Mutations in a minibinder against a Thermoprotei HIT family hydrolase

The starting design was a 69-residue minibinder that laid its second strand and a helix against a HIT family hydrolase from Thermoprotei. All structures and binding outcomes described here came from computation, not experiment.

Target sequence: MKYILSGGGAKCIFCEAVEGDDRKHWVIARSKHSIAVLNIFPYNTAHVMVAPKRHIPRPDLLSRDEVLDLHSLVILVIKAIDREYKPHGYNVGMNIGKVAGAGIESHLHIHVVPRWLGDTNYMPVIGLTKVMPEDLTQTYERIRRSLESVTNTVSTTMEWEDCAEVMQ

Starting binder: RRLRLVASIFIYNPKTGAFFVFPLFRNDDDDDDDDDDDRELLRELVKLYRKNGFRAIVFDDDGRVLFSN

The predicted pose of the binder on its target:
Amino acid sequence: MKYILSGGGAKCIFCEAVEGDDRKHWVIARSKHSIAVLNIFPYNTAHVMVAPKRHIPRPDLLSRDEVLDLHSLVILVIKAIDREYKPHGYNVGMNIGKVAGAGIESHLHIHVVPRWLGDTNYMPVIGLTKVMPEDLTQTYERIRRSLESVTNTVSTTMEWEDCAEVMQ
Amino acid sequence: RRLRLVASIFIYNPKTGAFFVFPLFRNDDDDDDDDDDDRELLRELVKLYRKNGFRAIVFDDDGRVLFSN
């Protein structure tokens, strides 16, 4: 990716997603304090980014409630991906250190990247073909449908005020 | 401001093979009373993950285990 995902003064994709239409901005889920967005430049199938709704660059700036809410949404996303794709594992991480914070106002987010045995052979493929070749629209709808099943909710509501409650 | 690693949470789900690590950072300017709040938050996170089928191990900045489930 030649672009920085942080909001370096031009546009913040997470802030726009928070204020915008879910389908237009690839939002798969919202919680009280967080948002989950499908990455349109994915490293692997079903690469999701989970971010606080507030534009903050570092995890120490999160309130206690925001930390718990953010992690709850990460768990919910993982459950949804597990149900639909059954990956062999995940790479989960956030940007750490000064890359985004050295004078650049970035938006903290957690990457959730499903992994399959042998998937490193797919890294050279430019843009389109994976072990499970599907377009981003299919991935988006599959994850949203899975979230409905995991939470036992109606498909038109992709927002949960208490993600920990709906996962029980 | 200097960002200091306070703890890391290693989390995995033995049924699905999902695993990940979340670091907790604080500014060096924070007073020592924040350490007790940080540990309480980490315990709540461990509880949250355990409730959802994950196992978790929390390490301090020296790599020592603080607690696990």
């Amino acid at each position: 990716m030649k672009y920085i995902l942080s909001g370096g003064g031009a546009k913040c994709i997470f802030c726009e997603a928070v204020e915008g239409d879910d389908r237009k901005h690839w939002v798969i889920a919202r919680s009280k304090h967080s948002i989950a967005v499908l990455n349109i430049f994915p490293y692997n199938t079903a690469h999701v980014m989970v971010a606080p709704k507030r534009h903050i660059p570092r995890p120490d700036l999160l309130s206690r409630d925001e930390v718990l809410d953010l992690h709850s949404l990460v768990i919910l996303v993982i459950k949804a991906i597990d149900r639909e794709y059954k990956p062999h594992g995940y790479n989960v991480g956030m940007n750490i250190g000064k890359v985004a914070g050295a004078g650049i106002e970035s938006h903290l987010h957690i990457h959730v990247v499903p992994r399959w045995l042998g998937d490193t052979n797919y890294m050279p493929v430019i843009g389109l073909t994976k072990v499970m070749p599907e377009d981003l629209t299919q991935t988006y709808e599959r994850i949203r449908r899975s979230l409905e099943s995991v939470t036992n909710t109606v498909s038109t509501t992709m927002e949960w005020e208490d993600c920990a409650e709906v996962m029980q | 401001r200097r960002l200091r690693l306070v703890a890391s949470i290693f989390i995995y789900n033995p049924k699905t093979g999902a695993f990940f690590v979340f670091p907790l950072f604080r500014n060096d300017d924070d007073d020592d009373d924040d350490d007790d709040d940080d540990r309480e938050l980490l315990r709540e996170l461990v509880k949250l993950y355990r409730k959802n089928g994950f196992r978790a191990i929390v390490f301090d900045d020296d790599g020592r285990v603080l607690f696990s489930n």

On the binder's strand, Phe20 rested against the target's Ile78 and Val92, and Phe22 against its His71, Met94 and Ile110. The binder's helix set Leu41, Leu45, Leu48, Tyr49 and Asn52 along the target helix running from Arg64 to Lys79. Each variant was made from the best design so far, the incumbent, and compared with it.

The first variant was Leu3→Met/Asp37→Ala/Glu44→Lys. Leu3 had touched the target's Arg58 and Asp60, Asp37 had grazed its Arg64, and Glu44 had formed a salt bridge with Arg64 while touching Leu68. Predicted affinity was much higher, and this variant became the incumbent. Met3 lay against the target's Pro59 and Asp60, Ala37 against Arg64, and Lys44 against Leu68, without the salt bridge. The binder's Leu24 also reached the target's Val67, and its Arg26 hydrogen-bonded to the backbone of target Leu62. Closer seating may have helped, but no single mutation could be credited.

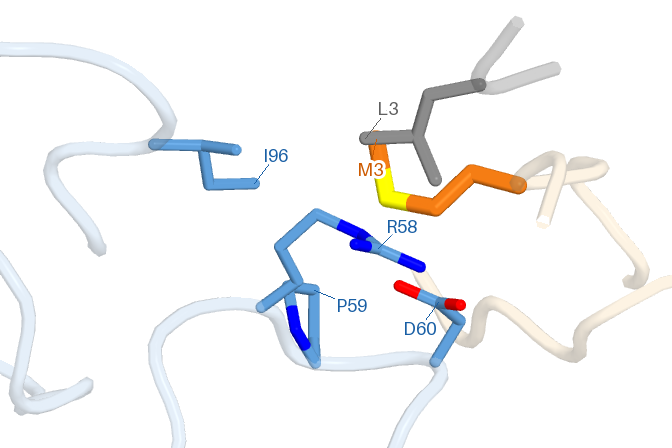
Leu3→Met near the target's Arg58, Pro59 and Asp60, with the old side chain gray, the new one orange and target residues blue. Here and below, any dashes link polar atoms that lie close in one sampled model; some don't hold up in repeat predictions, and the text doesn't count them.

Arg26→Ala removed the side chain that bonded to the target's Leu62 backbone and lay near the like charge of its Arg64. The variant was predicted to bind worse. Ala26 made no steady contact, and the binder's Phe22 traded target Val92 and Ile110 for Pro59. The arginine may have helped position the strand.

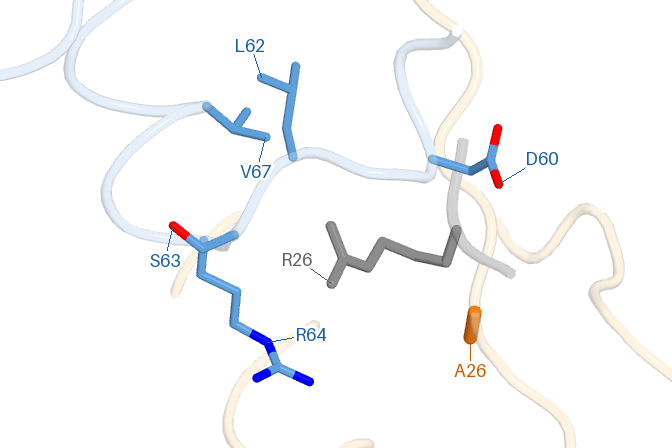
Arg26→Ala beside the target's Leu62, Ser63 and Arg64.

Tyr49→Lys replaced a helix residue that hydrogen-bonded to the target's His71 and leaned on its Ile75. Predicted affinity decreased sharply, and the binder could no longer be placed reliably. A flexible, charged chain was probably a poor substitute for a ring offering both a nonpolar face and a hydroxyl.

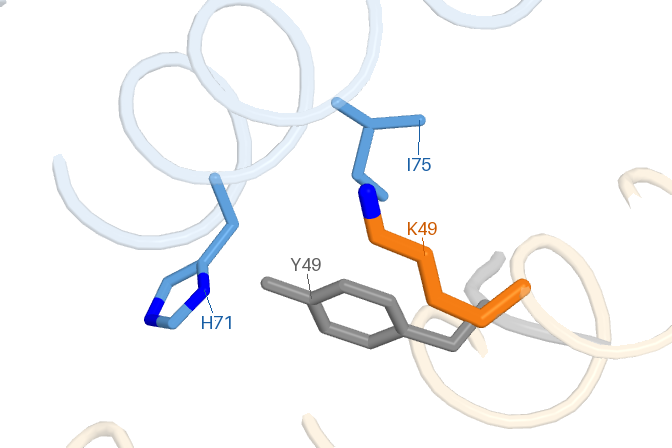
Tyr49→Lys, laid onto the earlier design's pose, with the target's His71 and Ile75.

In Leu24→Gln/Leu41→Val, the strand leucine had touched the target's Val67, and the helix leucine its Arg64, Val67 and Leu68. The pair was predicted to be strongly deleterious. Gln24 only brushed Val67 and His71, while the shorter Val41 reached Arg64 alone. Both mutations plausibly thinned the nonpolar cover over Val67, though their shares were unresolved.

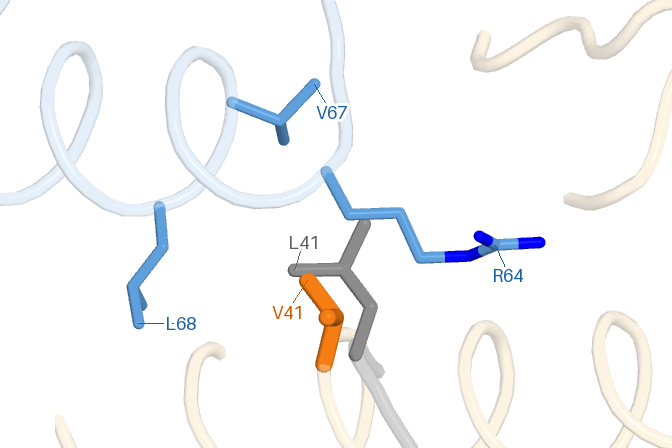
Leu41→Val facing the target's Arg64, Val67 and Leu68.

Ile9→Glu altered a first-strand residue with no steady target contact. Predicted affinity was far lower. Glu9 made no steady contact either, yet the binder's Leu24, Arg26 and Asn52 each lost an interaction. The effect appeared indirect, perhaps because the charge disturbed the binder's own packing.

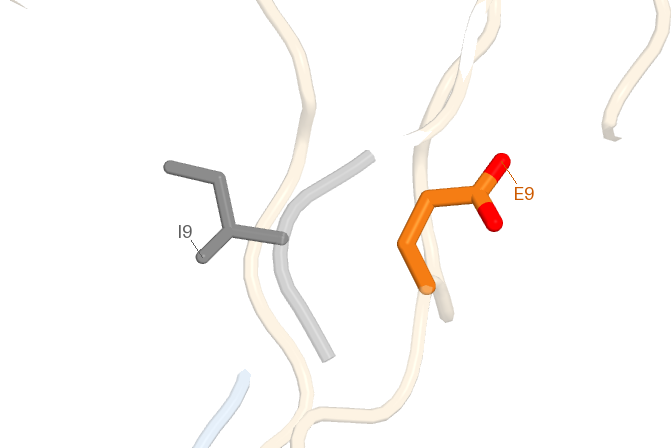
Ile9→Glu, with the old binder laid onto the new pose and no target residue close enough to draw.

Leu24→Lys changed the strand residue lying on the target's Val67. This was expected to reduce affinity. Lys24 found no steady partner, and the binder's Phe22 and Arg26 also lost contacts. A charged side chain presumably suited the nonpolar valine poorly.

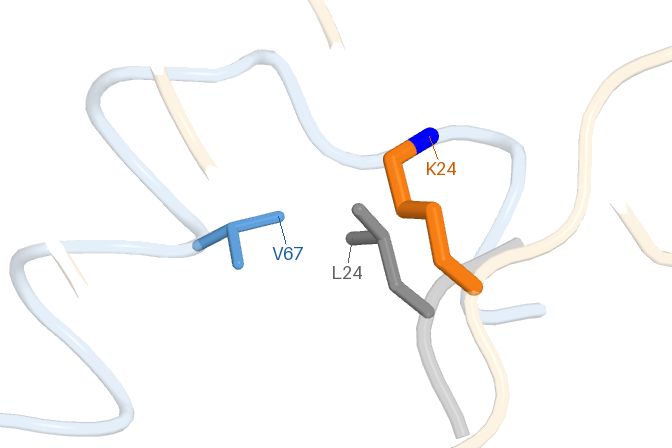
Leu24→Lys beside the target's Val67.

Leu24→Tyr put an aromatic ring in place of the same leucine on target Val67. Predicted affinity increased, and the variant took over as incumbent. Tyr24 kept the Val67 contact, while the binder's Leu48 lost target His71. The broader ring may have covered the valine better, although no added contact explained the gain.

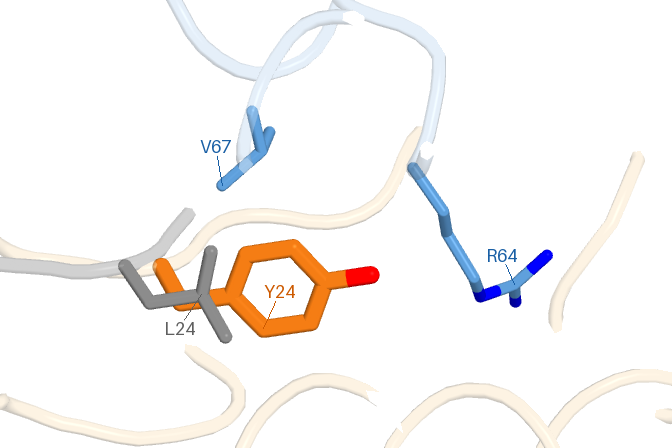
Leu24→Tyr near the target's Arg64 and Val67.

Arg26→Ala was then made in this incumbent, where the arginine sat near the target's Arg64 without showing the backbone hydrogen bond. The mutation was again predicted to be deleterious. Ala26 had no steady contact, and the binder's Met3, Asp34 and Lys44 lost contacts while its Thr16 gained target His88 and Gly89. This suggested a positioning role for Arg26 beyond one hydrogen bond.

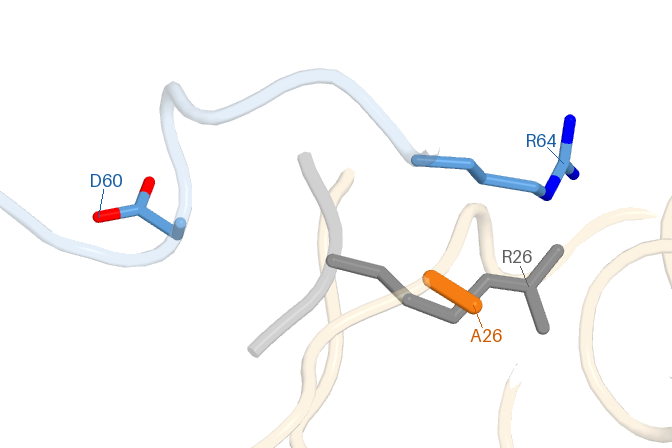
Arg26→Ala near the target's Asp60 and Arg64.

Phe25→Val shrank a strand residue resting on the target's Pro59 and Asp60. The change was predicted to be neutral and was not kept. Val25 retained both contacts, so a full ring seemed unnecessary there.

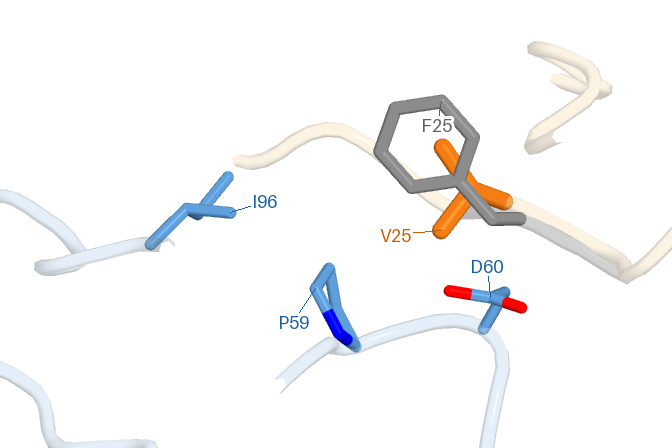
Phe25→Val with the target's Pro59, Asp60 and Ile96.

Met3→His/Phe25→Lys/Tyr49→Leu replaced two residues touching the target's Pro59 and Asp60, along with the tyrosine engaging its His71 and Ile75. The variant was predicted to bind much worse, and its placement was uncertain. Leucine could not supply the tyrosine's hydrogen bond, but the two more polar residues may also have contributed.

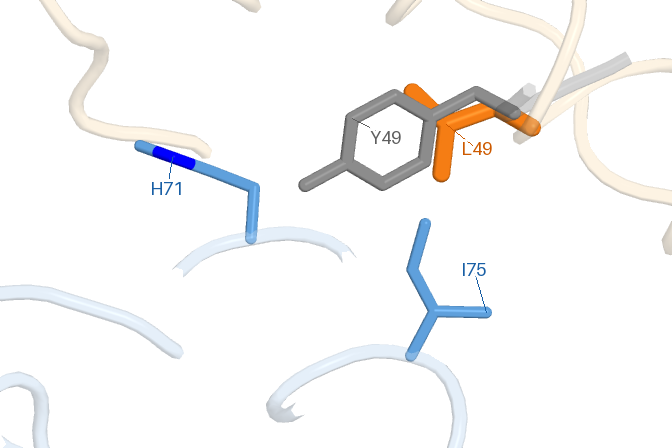
Tyr49→Leu beside the target's His71 and Ile75.

Tyr24→Phe/Phe25→Met/Ala37→Glu altered residues lying, respectively, on the target's Val67, its Pro59 and Asp60, and its Arg64. Predicted affinity was lower. Phe24 made only marginal contact with Val67, Met25 kept both partners, and Glu37 added a salt bridge to Arg64. The binder's Met3 and Lys44 each lost a contact. Looser packing may have outweighed the new charge pair.

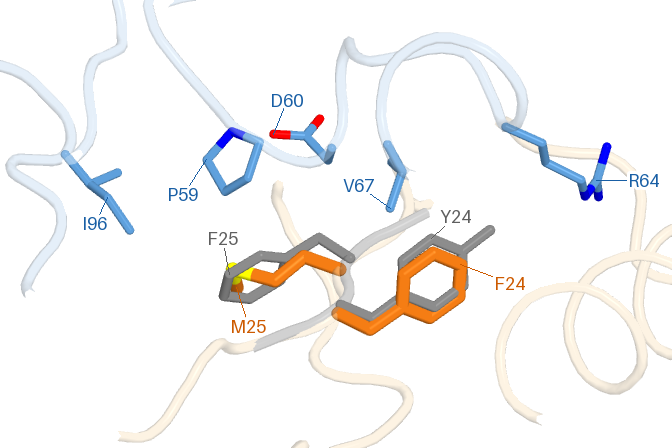
Phe25→Met and Tyr24→Phe with the target's Pro59, Asp60, Arg64 and Val67.

Phe22→Arg exchanged a ring lodged among the target's His71, Val92 and Ile110. Predicted affinity fell steeply, and no dependable binding arrangement emerged. Burying a charge in this largely hydrophobic site was probably costly.

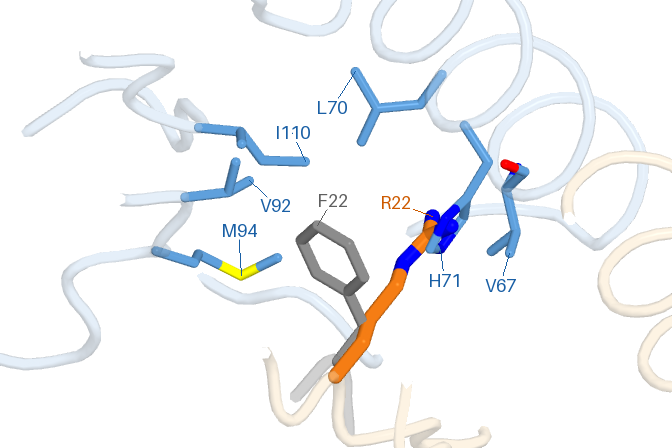
Phe22→Arg, laid onto the earlier design's pose, among the target's His71, Val92, Met94 and Ile110.

Ala18→Ser/Asn27→Pro changed two second-strand residues, the alanine lacking steady contact and the asparagine just reaching the target's Asp60. The pair was expected to enhance affinity and gave a new incumbent. Ser18 hydrogen-bonded to the backbone of target Tyr90, while Pro27 remained at the fringe of Asp60. The added bond was a plausible cause, but proline might also have stiffened the chain.

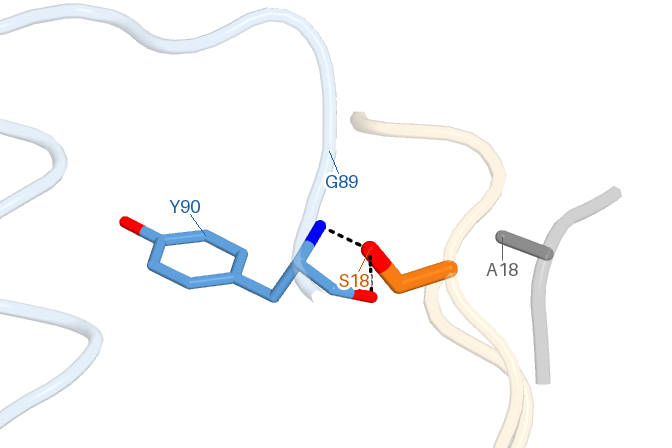
Ala18→Ser beside the target's Gly89 and Tyr90.

Thr16→Phe/Arg26→Tyr/Phe54→Trp introduced three aromatic side chains. Thr16 had skimmed the target's Asp82 and Pro87 to Gly89, Arg26 had bonded to its Leu62 backbone, and Phe54 had grazed its Ile75 and Ile78. Predicted affinity was much lower. Phe16 met target Gly89 and Tyr90 and Trp54 met Ile78, but Tyr26 had no steady partner, and the binder's Phe22 left Val92 and Ile110. That shift resembled the first Arg26→Ala result, although the added bulk could also have been responsible.

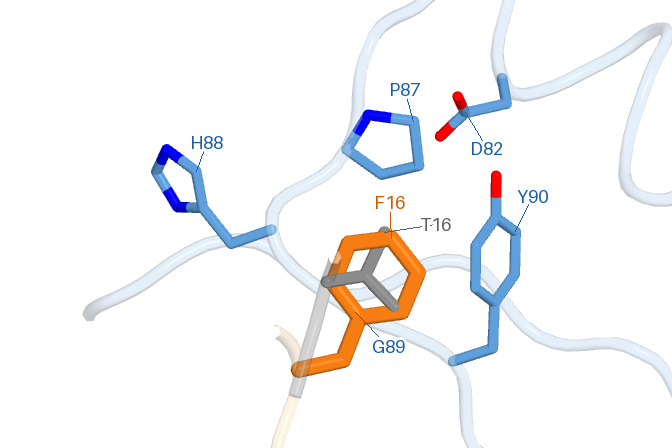
Thr16→Phe near the target's Asp82, His88, Gly89 and Tyr90.

In Phe20→Leu/Phe25→Met/Leu48→Asp, Phe20 had contacted the target's Val92, Phe25 its Pro59 and Asp60, and Leu48 its Ser72, Ile75 and Ala164. The combination was predicted to be severely deleterious and left the binder's position unresolved. A carboxylate against a mostly nonpolar surface was a likely liability, though it was not tested alone.

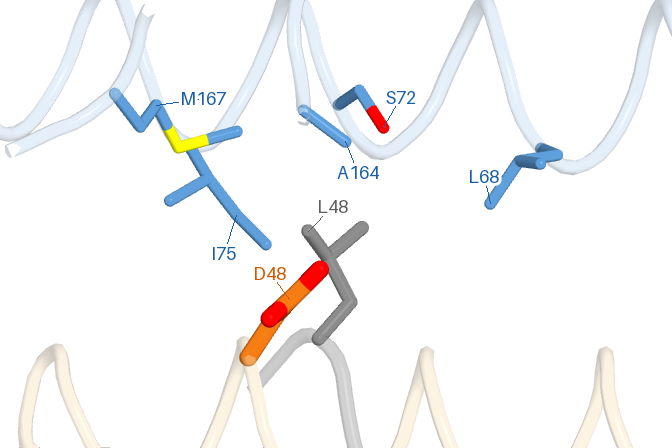
Leu48→Asp facing the target's Ser72, Ile75 and Ala164.

Arg1→Ser removed a terminal positive charge close to the target's Arg58. Predicted affinity was essentially unchanged, and the incumbent stayed. Ser1 lightly touched Arg58, and any repulsion at this probably mobile end seemed to matter little.

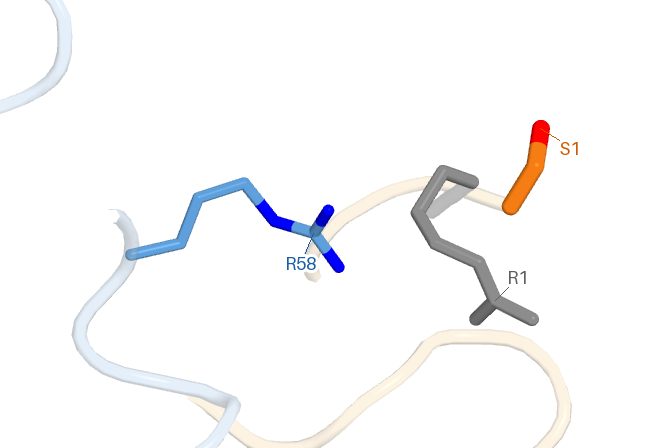
Arg1→Ser beside the target's Arg58.

The best design overall carried Leu3→Met/Ala18→Ser/Leu24→Tyr/Asn27→Pro/Asp37→Ala/Glu44→Lys and was predicted to bind much better than the start. In its confidently modelled interface, the target's Arg64 formed a hydrogen bond with the binder's Tyr24 and salt bridges with its Asp34 and Asp38.

Final binder: RRMRLVASIFIYNPKTGSFFVFPYFRPDDDDDDDDDADRELLRKLVKLYRKNGFRAIVFDDDGRVLFSN

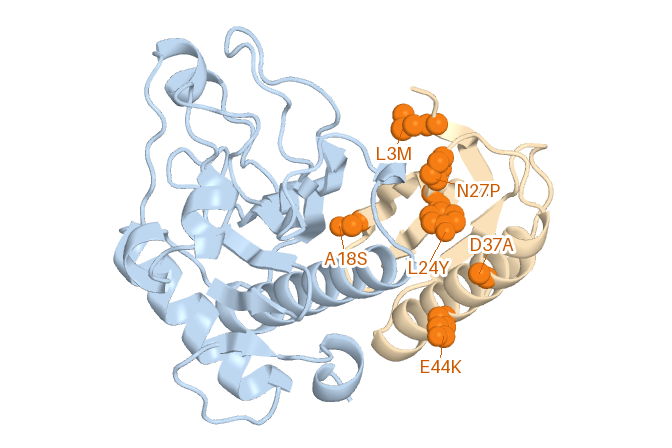
The whole final complex, with the target pale blue, the binder pale orange and side chains differing from the start as orange spheres.

The predictions favored a hydrophobic center with well-placed polar groups around it. On the binder's strand, that meant phenylalanine at 22 against the target's His71, Val92 and Ile110, and tyrosine at 24 over its Val67. On the helix, it meant tyrosine at 49 for target His71 and Ile75. Leucines at 41 and 48 and phenylalanine at 20 also appeared worth keeping, though they were changed only in combinations. At the edges, the predictions favored arginine at 26 and, as a pair, serine at 18 for the target's Tyr90 backbone with proline at 27. Met3, Ala37 and Lys44 were likewise supported only as a set, while position 25 tolerated valine and position 1 serine. They disfavored lysine or arginine in place of the binder's residues at 22, 24 and 49, loss of Arg26, and glutamate at 9, even though that position made no steady contact with the target.